Mutating an antibody Fv against a barrier-to-autointegration factor-like protein

The target was a barrier-to-autointegration factor-like protein from Cololabis saira.

Target sequence: MADDTKKHRAFVAELMWSKPVTALPGIGEKKLGKNLRTQGFTRASAVLGHFVQMGRDPEKFKKWLKDDIRAKIHQADLCTRALVEWCDAFL

Starting Fv, numbered sequentially along each chain: VH: EVKLVESGGGLVQPGGSLKLSCATSGFTFSESDLYWVRQNSEKRLEWVAFILREHNLKFYADIVKGRFTISRDNAKNTLYLQMSRLKSEDTAMYYCTRSSEYSTPEKEYVQFMADWGQGTLVTVSA VL: DIQMTQTTSSLSASLGDRVTISCRASQDISGNLNWYQQKPDGTVKLLIFYADNLHSGVPSRFSGSGSGTDYSLTISNLEQEDIATYFCQQNKYLPPTFGGGTKLEIL

The two are predicted to dock like this:
């Protein structure tokens, strides 16, 4: 919880550039990070790009995370909220 | 040898438009993140726009949002900056840059502007 | 936005001298600080990335140091070719921001 809050603040405030997918809130090294890399998403910016291609639609993106990446509901929520906030601030 | 060459600068009236080009060679263009940076007459450097390799994601400085469009053509290894509704404050030398990245042993991921072009001058004057 | 401050805008030194150029960030940038050299003809080159990593091809007389908010570029054994303006730049936070530059002249 506190670690997730710190991770969220860092992600939404910082340049995303070359950060790995595990910099995304809710995305850990062992399961979701591996699943994303297996599907060709190596950098956080690739996941952001996919979110943008979905029209920045939070429900569509959460469904993709749950169905394709196998995220649990709260993991998908954490990741999606971070991307929404990042996009609102910088796009 | 990494090479970036900007072109398309010139004299334009306020409200006008220009399209800058940055022809590149010596690196894998499609796998690169790229910037436009400008330097005004007071010699201040200011980031203008950034384009990522993934999905051609584009980011802009607040002062140019809605007026400038960054784009890339991977087939021609060329970066572009379409500038519209130009203001006197946009007068500057415009550089394109290729970013590179470094991963620390502590898993910190950083970027820097590794290679710069020579610049192209844009002057916005009535 | 992160303010990058180079309090010394102009600096004069002699050939062979050792000079230090300072850069301060308005908040902690955790070493994500780069140094660029701009020659009088406008040519810009990367010197140092991530506070203290020497970019390929840059002479070893250049070095970087610092952490947190305070950073320095040191040039030892100044040579004529070191006549340039030196800019620091943070790349941790969007937007990336540059210091105002320090112009080095050799007398």
């Amino acid at each position: 919880m506190a670690d997730d809050t710190k991770k969220h603040r860092a992600f939404v405030a910082e340049l995303m550039w070359s950060k790995p997918v595990t910099a995304l809130p809710g995305i850990g090294e062992k399961k979701l990070g591996k699943n994303l890399r297996t599907q060709g998403f190596t950098r956080a910016s690739a996941v952001l790009g996919h979110f943008v291609q979905m029209g920045r639609d939070p429900e569509k993106f959460k469904k993709w995370l749950k169905d394709d990446i196998r995220a649990k509901i709260h993991q998908a929520d954490l990741c999606t909220r971070a991307l929404v906030e990042w996009c609102d601030a910088f796009l | 040898e990494v090479k970036l060459v900007e072109s398309g600068g010139g004299l334009v009236q306020p409200g006008g438009s220009l399209k800058l080009s940055c022809a590149t060679s010596g690196f894998t263009f499609s796998e690169s993140d790229l910037y436009w940076v400008r330097q005004n007459s007071e010699k201040r450097l200011e980031w203008v726009a950034f384009i990522l390799r993934e999905h051609n994601l584009k980011f802009y400085a607040d002062i140019v949002k809605g007026r400038f469009t960054i784009s890339r053509d991977n087939a021609k290894n060329t970066l572009y900056l379409q500038m519209s509704r130009l203001k006197s404050e946009d007068t500057a030398m415009y550089y394109c840059t290729r970013s590179s990245e470094y991963s620390t042993p502590e898993k910190e991921y950083v970027q820097f502007m590794a290679d710069w072009g020579q610049g192209t001058l844009v002057t916005v004057s009535a | 936005d992160i303010q990058m401050t180079q309090t010394t805008s102009s600096l004069s030194a002699s050939l062979g001298d050792r000079v230090t150029i300072s850069c301060r960030a308005s908040q902690d940038i955790s070493g994500n600080l780069n140094w660029y050299q701009q020659k009088p003809d406008g040519t810009v080159k990367l010197l140092i990335f991530y506070a203290d990593n020497l970019h390929s091809g840059v002479p070893s007389r250049f070095s970087g140091s610092g952490s947190g908010t305070d950073y320095s570029l040191t040039i030892s054994n100044l040579e004529q070719e070191d006549i340039a303006t030196y800019f620091c730049q943070q790349n941790k936070y969007l937007p990336p921001t540059f210091g105002g530059g320090t112009k080095l002249e050799i007398l």

All structures and binding effects described here were predicted by computation, not measured in a laboratory.

Step 1 mutated light-chain Asn91 to Gln in CDR-L3, where the asparagine lay against target Trp17. Predicted binding was essentially unchanged, and the starting design remained the baseline. The longer amide only grazed target Leu15 and Trp17, and heavy-chain Glu101 and Gln111 lost their hydrogen bonds to target Ser18. The contacts do not explain why these losses cost so little.

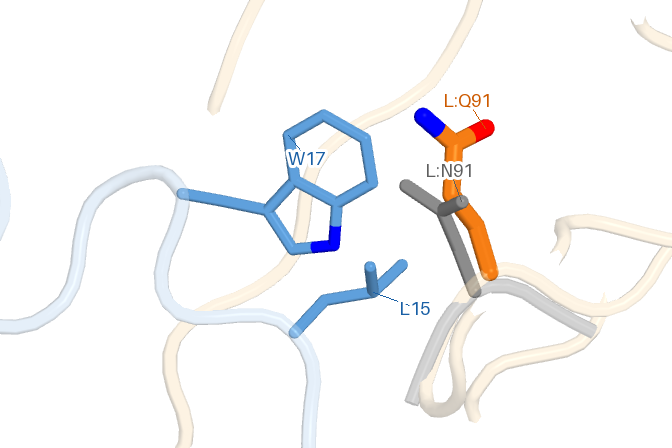
Light-chain Asn91 to Gln near target Leu15 and Trp17, with the old side chain gray, the new one orange and target residues blue. Each close-up shows one of several predicted models, with close polar atoms joined by dashes; the text goes by what most predictions agree on, which may be fewer bonds.

Step 2 changed heavy-chain Glu54 to Asp in CDR-H2. The glutamate formed a salt bridge with target Arg43, hydrogen-bonded to Ser45 and rested against Ser45 and Ala46. The variant was expected to bind about equally well and was not kept. Aspartate preserved all these interactions, suggesting that a shorter acid could still reach, and heavy-chain His55 gained a hydrogen bond to the target Ala46 backbone.

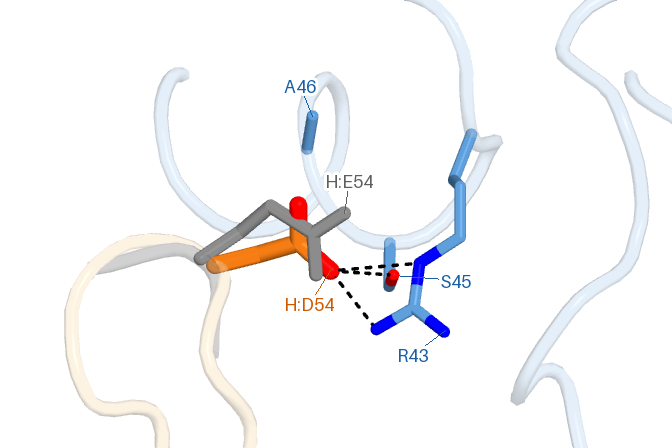
Heavy-chain Glu54 to Asp with target Arg43, Ser45 and Ala46.

Step 3 mutated heavy-chain Phe50 to His, at a CDR-H2 position touching target Trp17. This was predicted to boost binding and became the baseline. Histidine kept that contact, and heavy-chain Trp47 and Phe59 now met Trp17 too, while heavy-chain Leu57 traded target Val52 for Ser45. The smaller ring may have let its neighbours close around the tryptophan.

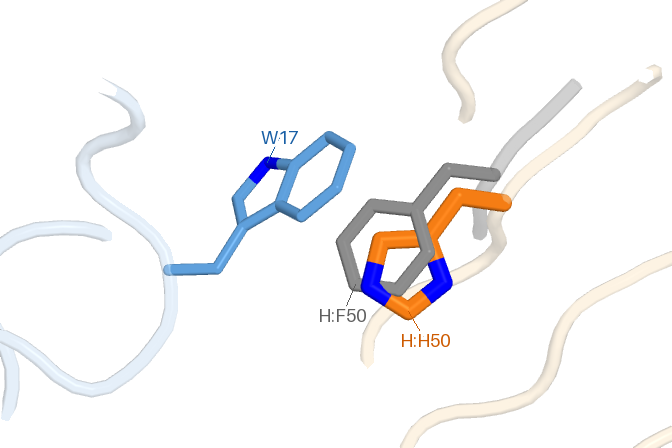
Heavy-chain Phe50 to His beside target Trp17.

Step 4 changed light-chain Tyr93 to Lys in CDR-L3, where the ring covered target Ala13 and Glu14. The result was a poorer predicted binder, so tyrosine stayed. Lysine made only glancing contact with target Ala13 and Leu15, and heavy-chain Trp47 lost touch with target Trp17. No salt bridge to Glu14 appeared, so a broad ring probably served better here than a flexible positive charge.

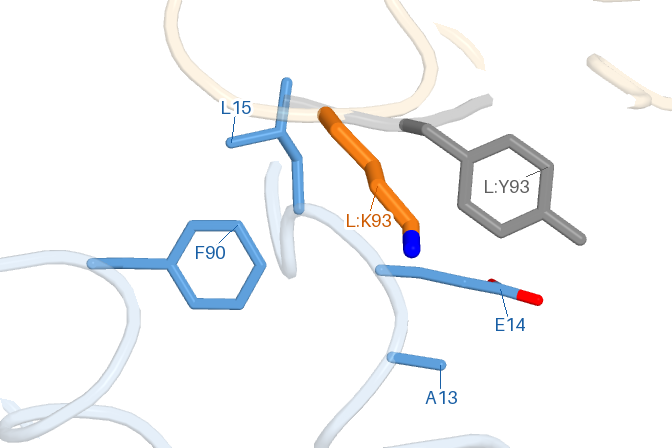
Light-chain Tyr93 to Lys near target Ala13, Glu14 and Leu15.

Step 5 mutated heavy-chain His55 to Tyr in CDR-H2. The histidine sat against target Gly49 and hydrogen-bonded to Gln53. The mutation was predicted to improve binding and joined the baseline. Tyrosine gave up the hydrogen bond but lay across target Gly49, His50 and Gln53. Glycine leaves a flat patch on a helix, which the larger ring probably covered more fully.

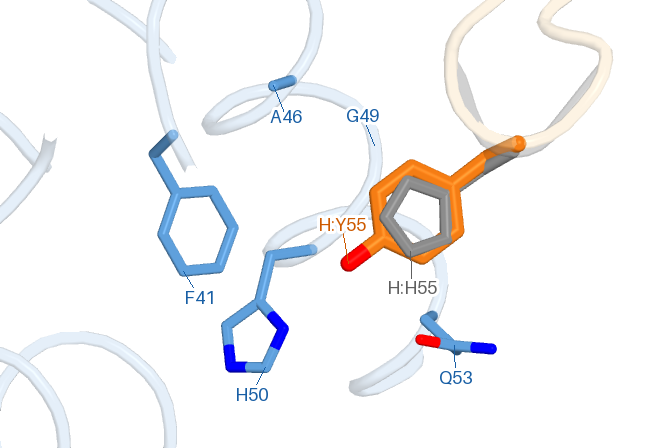
Heavy-chain His55 to Tyr with target Gly49, His50 and Gln53.

Step 6 changed heavy-chain Phe59 to Ile, replacing a CDR-H2 ring that touched target Trp17, Leu48, Trp86 and Leu91. The variant was expected to be a weaker binder and was dropped. Isoleucine reached only Trp17. Heavy-chain Tyr35 and Gln111 gained hydrogen bonds to that tryptophan, but Tyr35 and Trp47 lost their packing against it, and heavy-chain Leu57 left target Gly49. The branched side chain was apparently too short to span this hydrophobic patch.

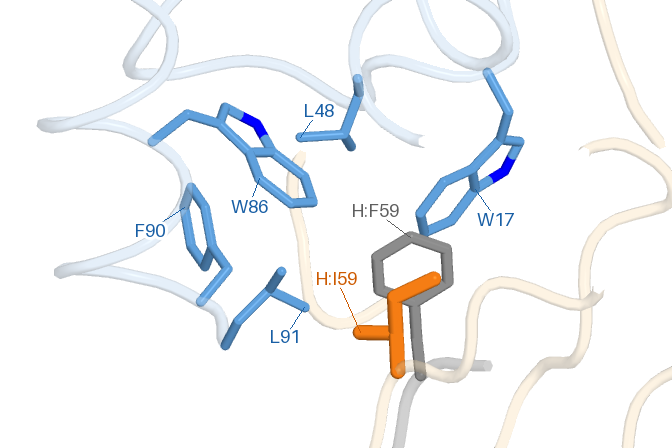
Heavy-chain Phe59 to Ile among target Trp17, Leu48, Trp86 and Leu91.

Step 7 combined heavy-chain Leu52 to Met, Arg53 to Ala, Glu54 to Asp and Leu57 to Ile, all in CDR-H2. Leu52 touched target Trp17, Arg53 lay against target Arg43, Glu54 held target Arg43, Ser45 and Ala46, and Leu57 met target Ser45, Leu48 and Gly49. The set was predicted to impair binding severely and was discarded. The complex could not be modelled reliably, leaving no contacts to interpret. Asp54 had been tolerated alone, which pointed toward the other mutations or the combination.

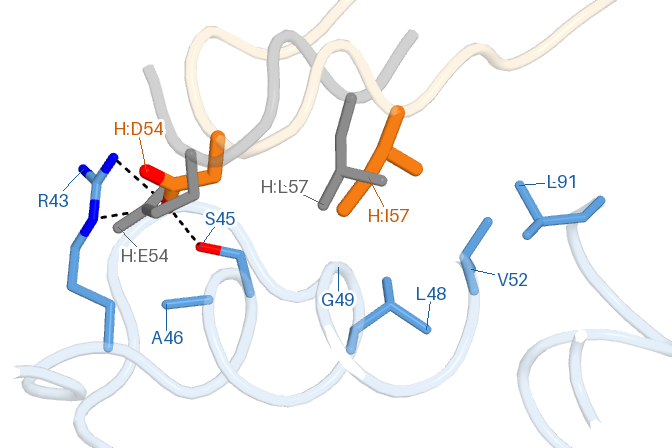
Heavy-chain Glu54 to Asp and Leu57 to Ile near target Arg43, Ser45, Ala46, Leu48 and Gly49.

Step 8 made heavy-chain Phe59 to Ile, Tyr109 to Leu and Gln111 to Ile, with light-chain Leu94 to Arg. Phe59 covered its hydrophobic patch, while in CDR-H3 Tyr109 touched target Lys19 and Pro20 and Gln111 hydrogen-bonded to target Ser18. Leu94, in CDR-L3, met target Trp17 and Phe90. This was a far poorer predicted binder, and the baseline stood.

On the target, Ile59 reached only Trp17 and Trp86, Leu109 met Ser18 and Arg43, and Ile111 touched Trp17 and Ser18 without the hydrogen bond. Arg94 left Trp17, contacting Ala13 and Phe90 and hydrogen-bonding to the Val12 backbone. Heavy-chain Lys107 also lost a salt bridge with target Glu29. Ile59 probably contributed, given step 6, and a charge may have suited the aromatic surroundings of light-chain position 94 poorly, though that was not isolated.

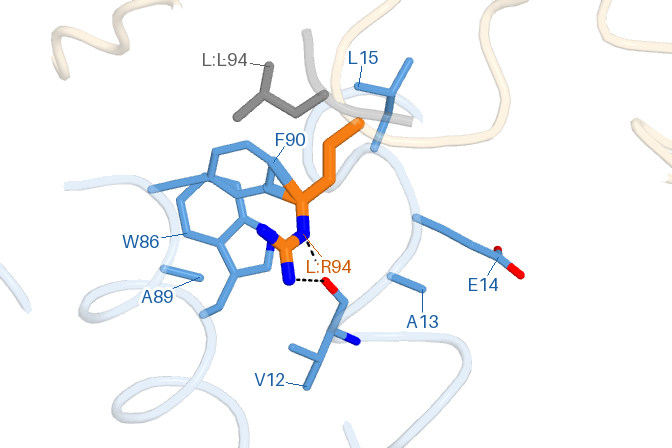
Light-chain Leu94 to Arg near target Val12, Ala13 and Phe90.

Step 9 mutated heavy-chain Arg53 to Val. The arginine lay against target Arg43, bringing like charges together. Predicted binding hardly moved, and arginine was retained. Valine scarcely reached Arg43, so any relief from repulsion may have been offset by lost contact.

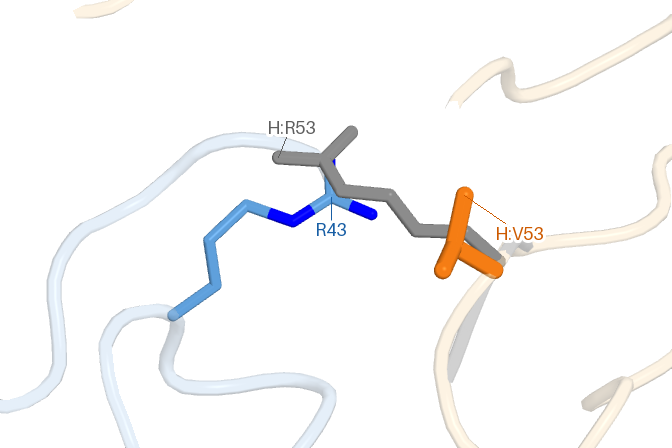
Heavy-chain Arg53 to Val beside target Arg43.

Step 10 combined heavy-chain Arg53 to Glu, Glu54 to Phe, Tyr55 to Ser and Phe59 to Trp. Arg53 and Glu54 both contacted target Arg43, Tyr55 covered the helix around target Gly49, and Phe59 spanned target Trp17, Leu48, Trp86 and Leu91. The variant was expected to be a much weaker binder and was set aside. No dependable binding arrangement emerged. Removing the acid at 54 and the ring at 55 were plausible causes, but the effects could not be separated.

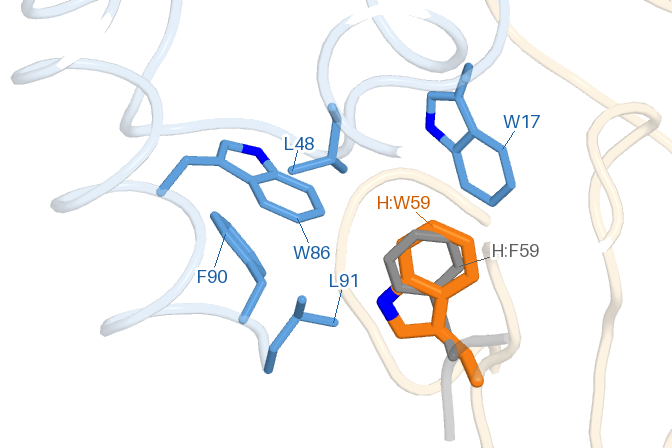
Heavy-chain Phe59 to Trp among target Trp17, Leu48, Trp86 and Leu91.

Step 11 changed heavy-chain Leu57 to Tyr, where the leucine nestled against target Ser45, Leu48 and Gly49. This was predicted to diminish binding sharply, so leucine stayed. The antibody's placement on the target became uncertain. Possibly the long, rigid ring could not fit so close to the helix.

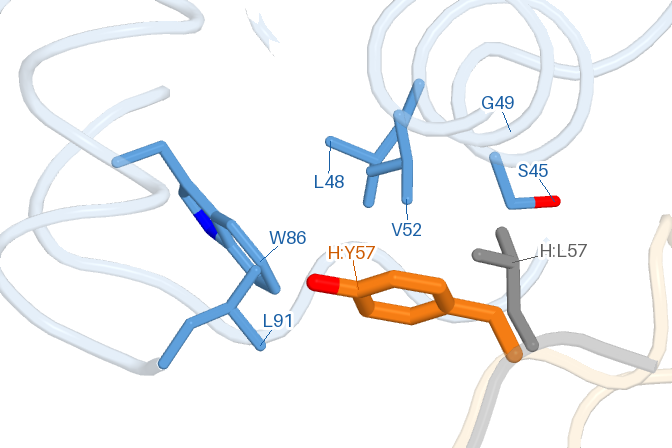
Heavy-chain Leu57 to Tyr near target Ser45, Leu48 and Gly49.

Step 12 mutated heavy-chain Tyr55 to Asn, replacing the ring over target Gly49, His50 and Gln53. A much poorer predicted binder resulted and was not carried forward. Asparagine merely brushed the same residues. Its ranking alongside histidine and tyrosine suggested that this site rewarded broad ring contact more than hydrogen-bonding ability.

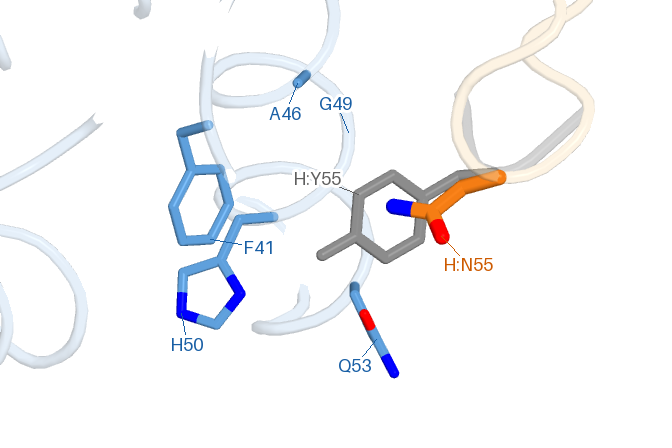
Heavy-chain Tyr55 to Asn with target Gly49, His50 and Gln53.

Step 13 changed heavy-chain Arg53 to Tyr, again at the like-charge contact with target Arg43. No real change in binding was predicted, and the baseline was left alone. Tyrosine lay against Arg43 without the positive charge. Since arginine, valine and tyrosine fared alike, this side chain probably contributed little overall.

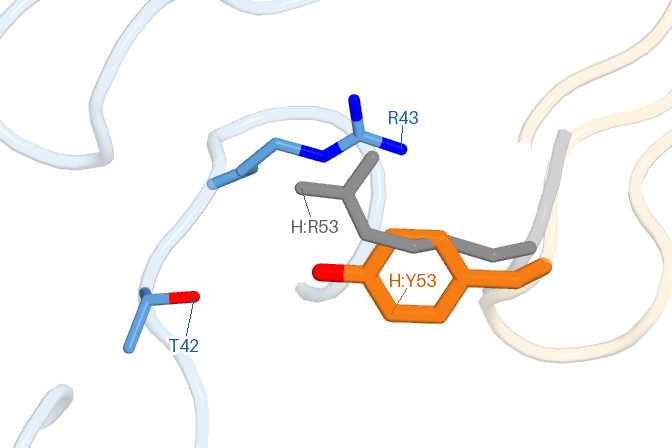
Heavy-chain Arg53 to Tyr beside target Thr42 and Arg43.

Step 14 made heavy-chain Ser103 to Asp, Tyr109 to Gly and Gln111 to Asn in CDR-H3, with light-chain Leu94 to Met. Ser103 had no consistent target contact. On the target, Tyr109 touched Lys19 and Pro20, Gln111 hydrogen-bonded to Ser18, and Leu94 met Trp17 and Phe90. The combination was expected to be a stronger binder and became the baseline.

Asp103 likewise made no lasting contact, and Gly109 only skimmed target Trp17 and Ser18. Asn111 kept the Ser18 hydrogen bond, and Met94 kept Trp17 and Phe90. Heavy-chain Glu108 now touched target Pro20 and light-chain Pro96 reached target Leu15, while the salt bridge from heavy-chain Lys107 to target Glu29 disappeared. Glycine may have let the loop resettle, and flexible methionine may have fitted the aromatic rings well, but no single mutation could be credited.

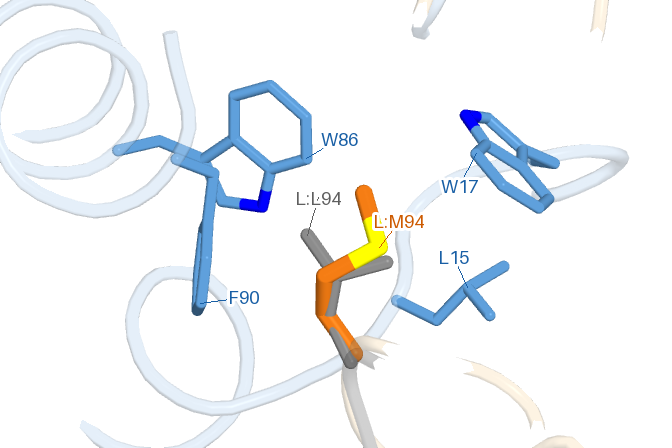
Light-chain Leu94 to Met near target Leu15, Trp17, Trp86 and Phe90.

Step 15 mutated heavy-chain Glu54 to Gly, removing the side chain that engaged target Arg43, Ser45 and Ala46. It was predicted to impair binding greatly and was rejected. Glycine made no persistent contact, and heavy-chain Arg53 also lost its packing against Arg43. The salt bridge and hydrogen bond probably anchored this loop, although added backbone flexibility could also have mattered.

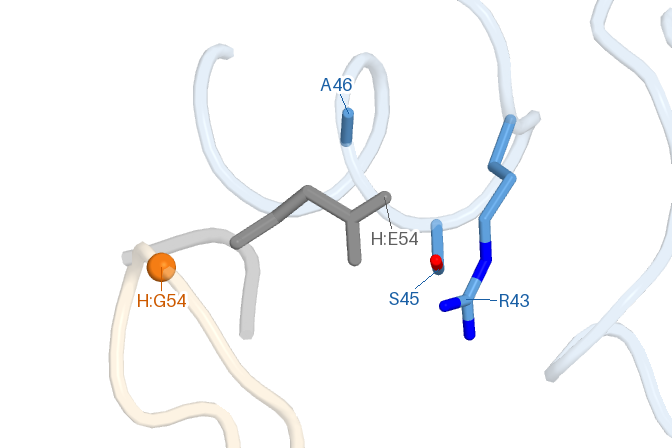
Heavy-chain Glu54 to Gly with target Arg43, Ser45 and Ala46.

Step 16 tried heavy-chain Glu54 to Asp on the updated baseline, where glutamate still held target Arg43, Ser45 and Ala46. Predicted binding stayed level, and glutamate was kept. Aspartate again reproduced the interactions, suggesting that the carboxylate mattered more than side-chain length.

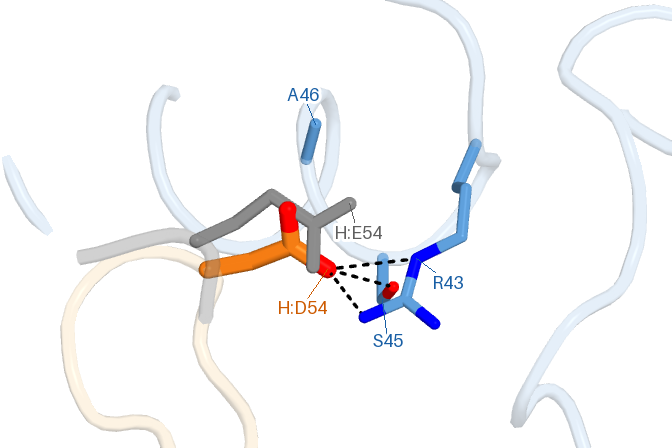
Heavy-chain Glu54 to Asp beside target Arg43, Ser45 and Ala46.

The best design was the baseline from step 14, a far better predicted binder than the start, with a confidently modelled interface. It carried heavy-chain Phe50 to His, His55 to Tyr, Ser103 to Asp, Tyr109 to Gly and Gln111 to Asn, plus light-chain Leu94 to Met.

Final sequence: VH: EVKLVESGGGLVQPGGSLKLSCATSGFTFSESDLYWVRQNSEKRLEWVAHILREYNLKFYADIVKGRFTISRDNAKNTLYLQMSRLKSEDTAMYYCTRSSEYDTPEKEGVNFMADWGQGTLVTVSA VL: DIQMTQTTSSLSASLGDRVTISCRASQDISGNLNWYQQKPDGTVKLLIFYADNLHSGVPSRFSGSGSGTDYSLTISNLEQEDIATYFCQQNKYMPPTFGGGTKLEIL

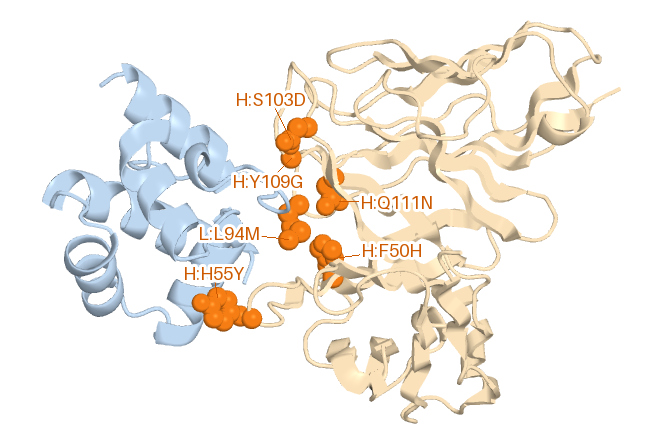
The whole final complex, with the target pale blue, the binder pale orange and side chains that differ from the start as orange spheres.

For this target, the predictions favored enclosing Trp17 with rings and nonpolar side chains: heavy-chain Tyr35, Trp47, His50, Leu52 and Phe59, and light-chain Met94 and Pro96. Phe59 also bridged to target Leu48, Trp86 and Leu91. The helix around target Gly49 was best served by tyrosine at heavy-chain 55 and leucine at 57, and target Ala13 and Glu14 by tyrosine at light-chain 93. Target Arg43 called for an acid, Glu or Asp, at heavy-chain 54, alongside salt bridges from heavy-chain Asp33 and Glu101. Heavy-chain Glu101 and Asn111 hydrogen-bonded to target Ser18, while heavy-chain 53 tolerated varied side chains. The predictions disfavored removing the acid at heavy-chain 54, replacing the rings at 55 or 59 with smaller non-aromatic side chains, putting tyrosine at 57, and placing lysine at light-chain 93.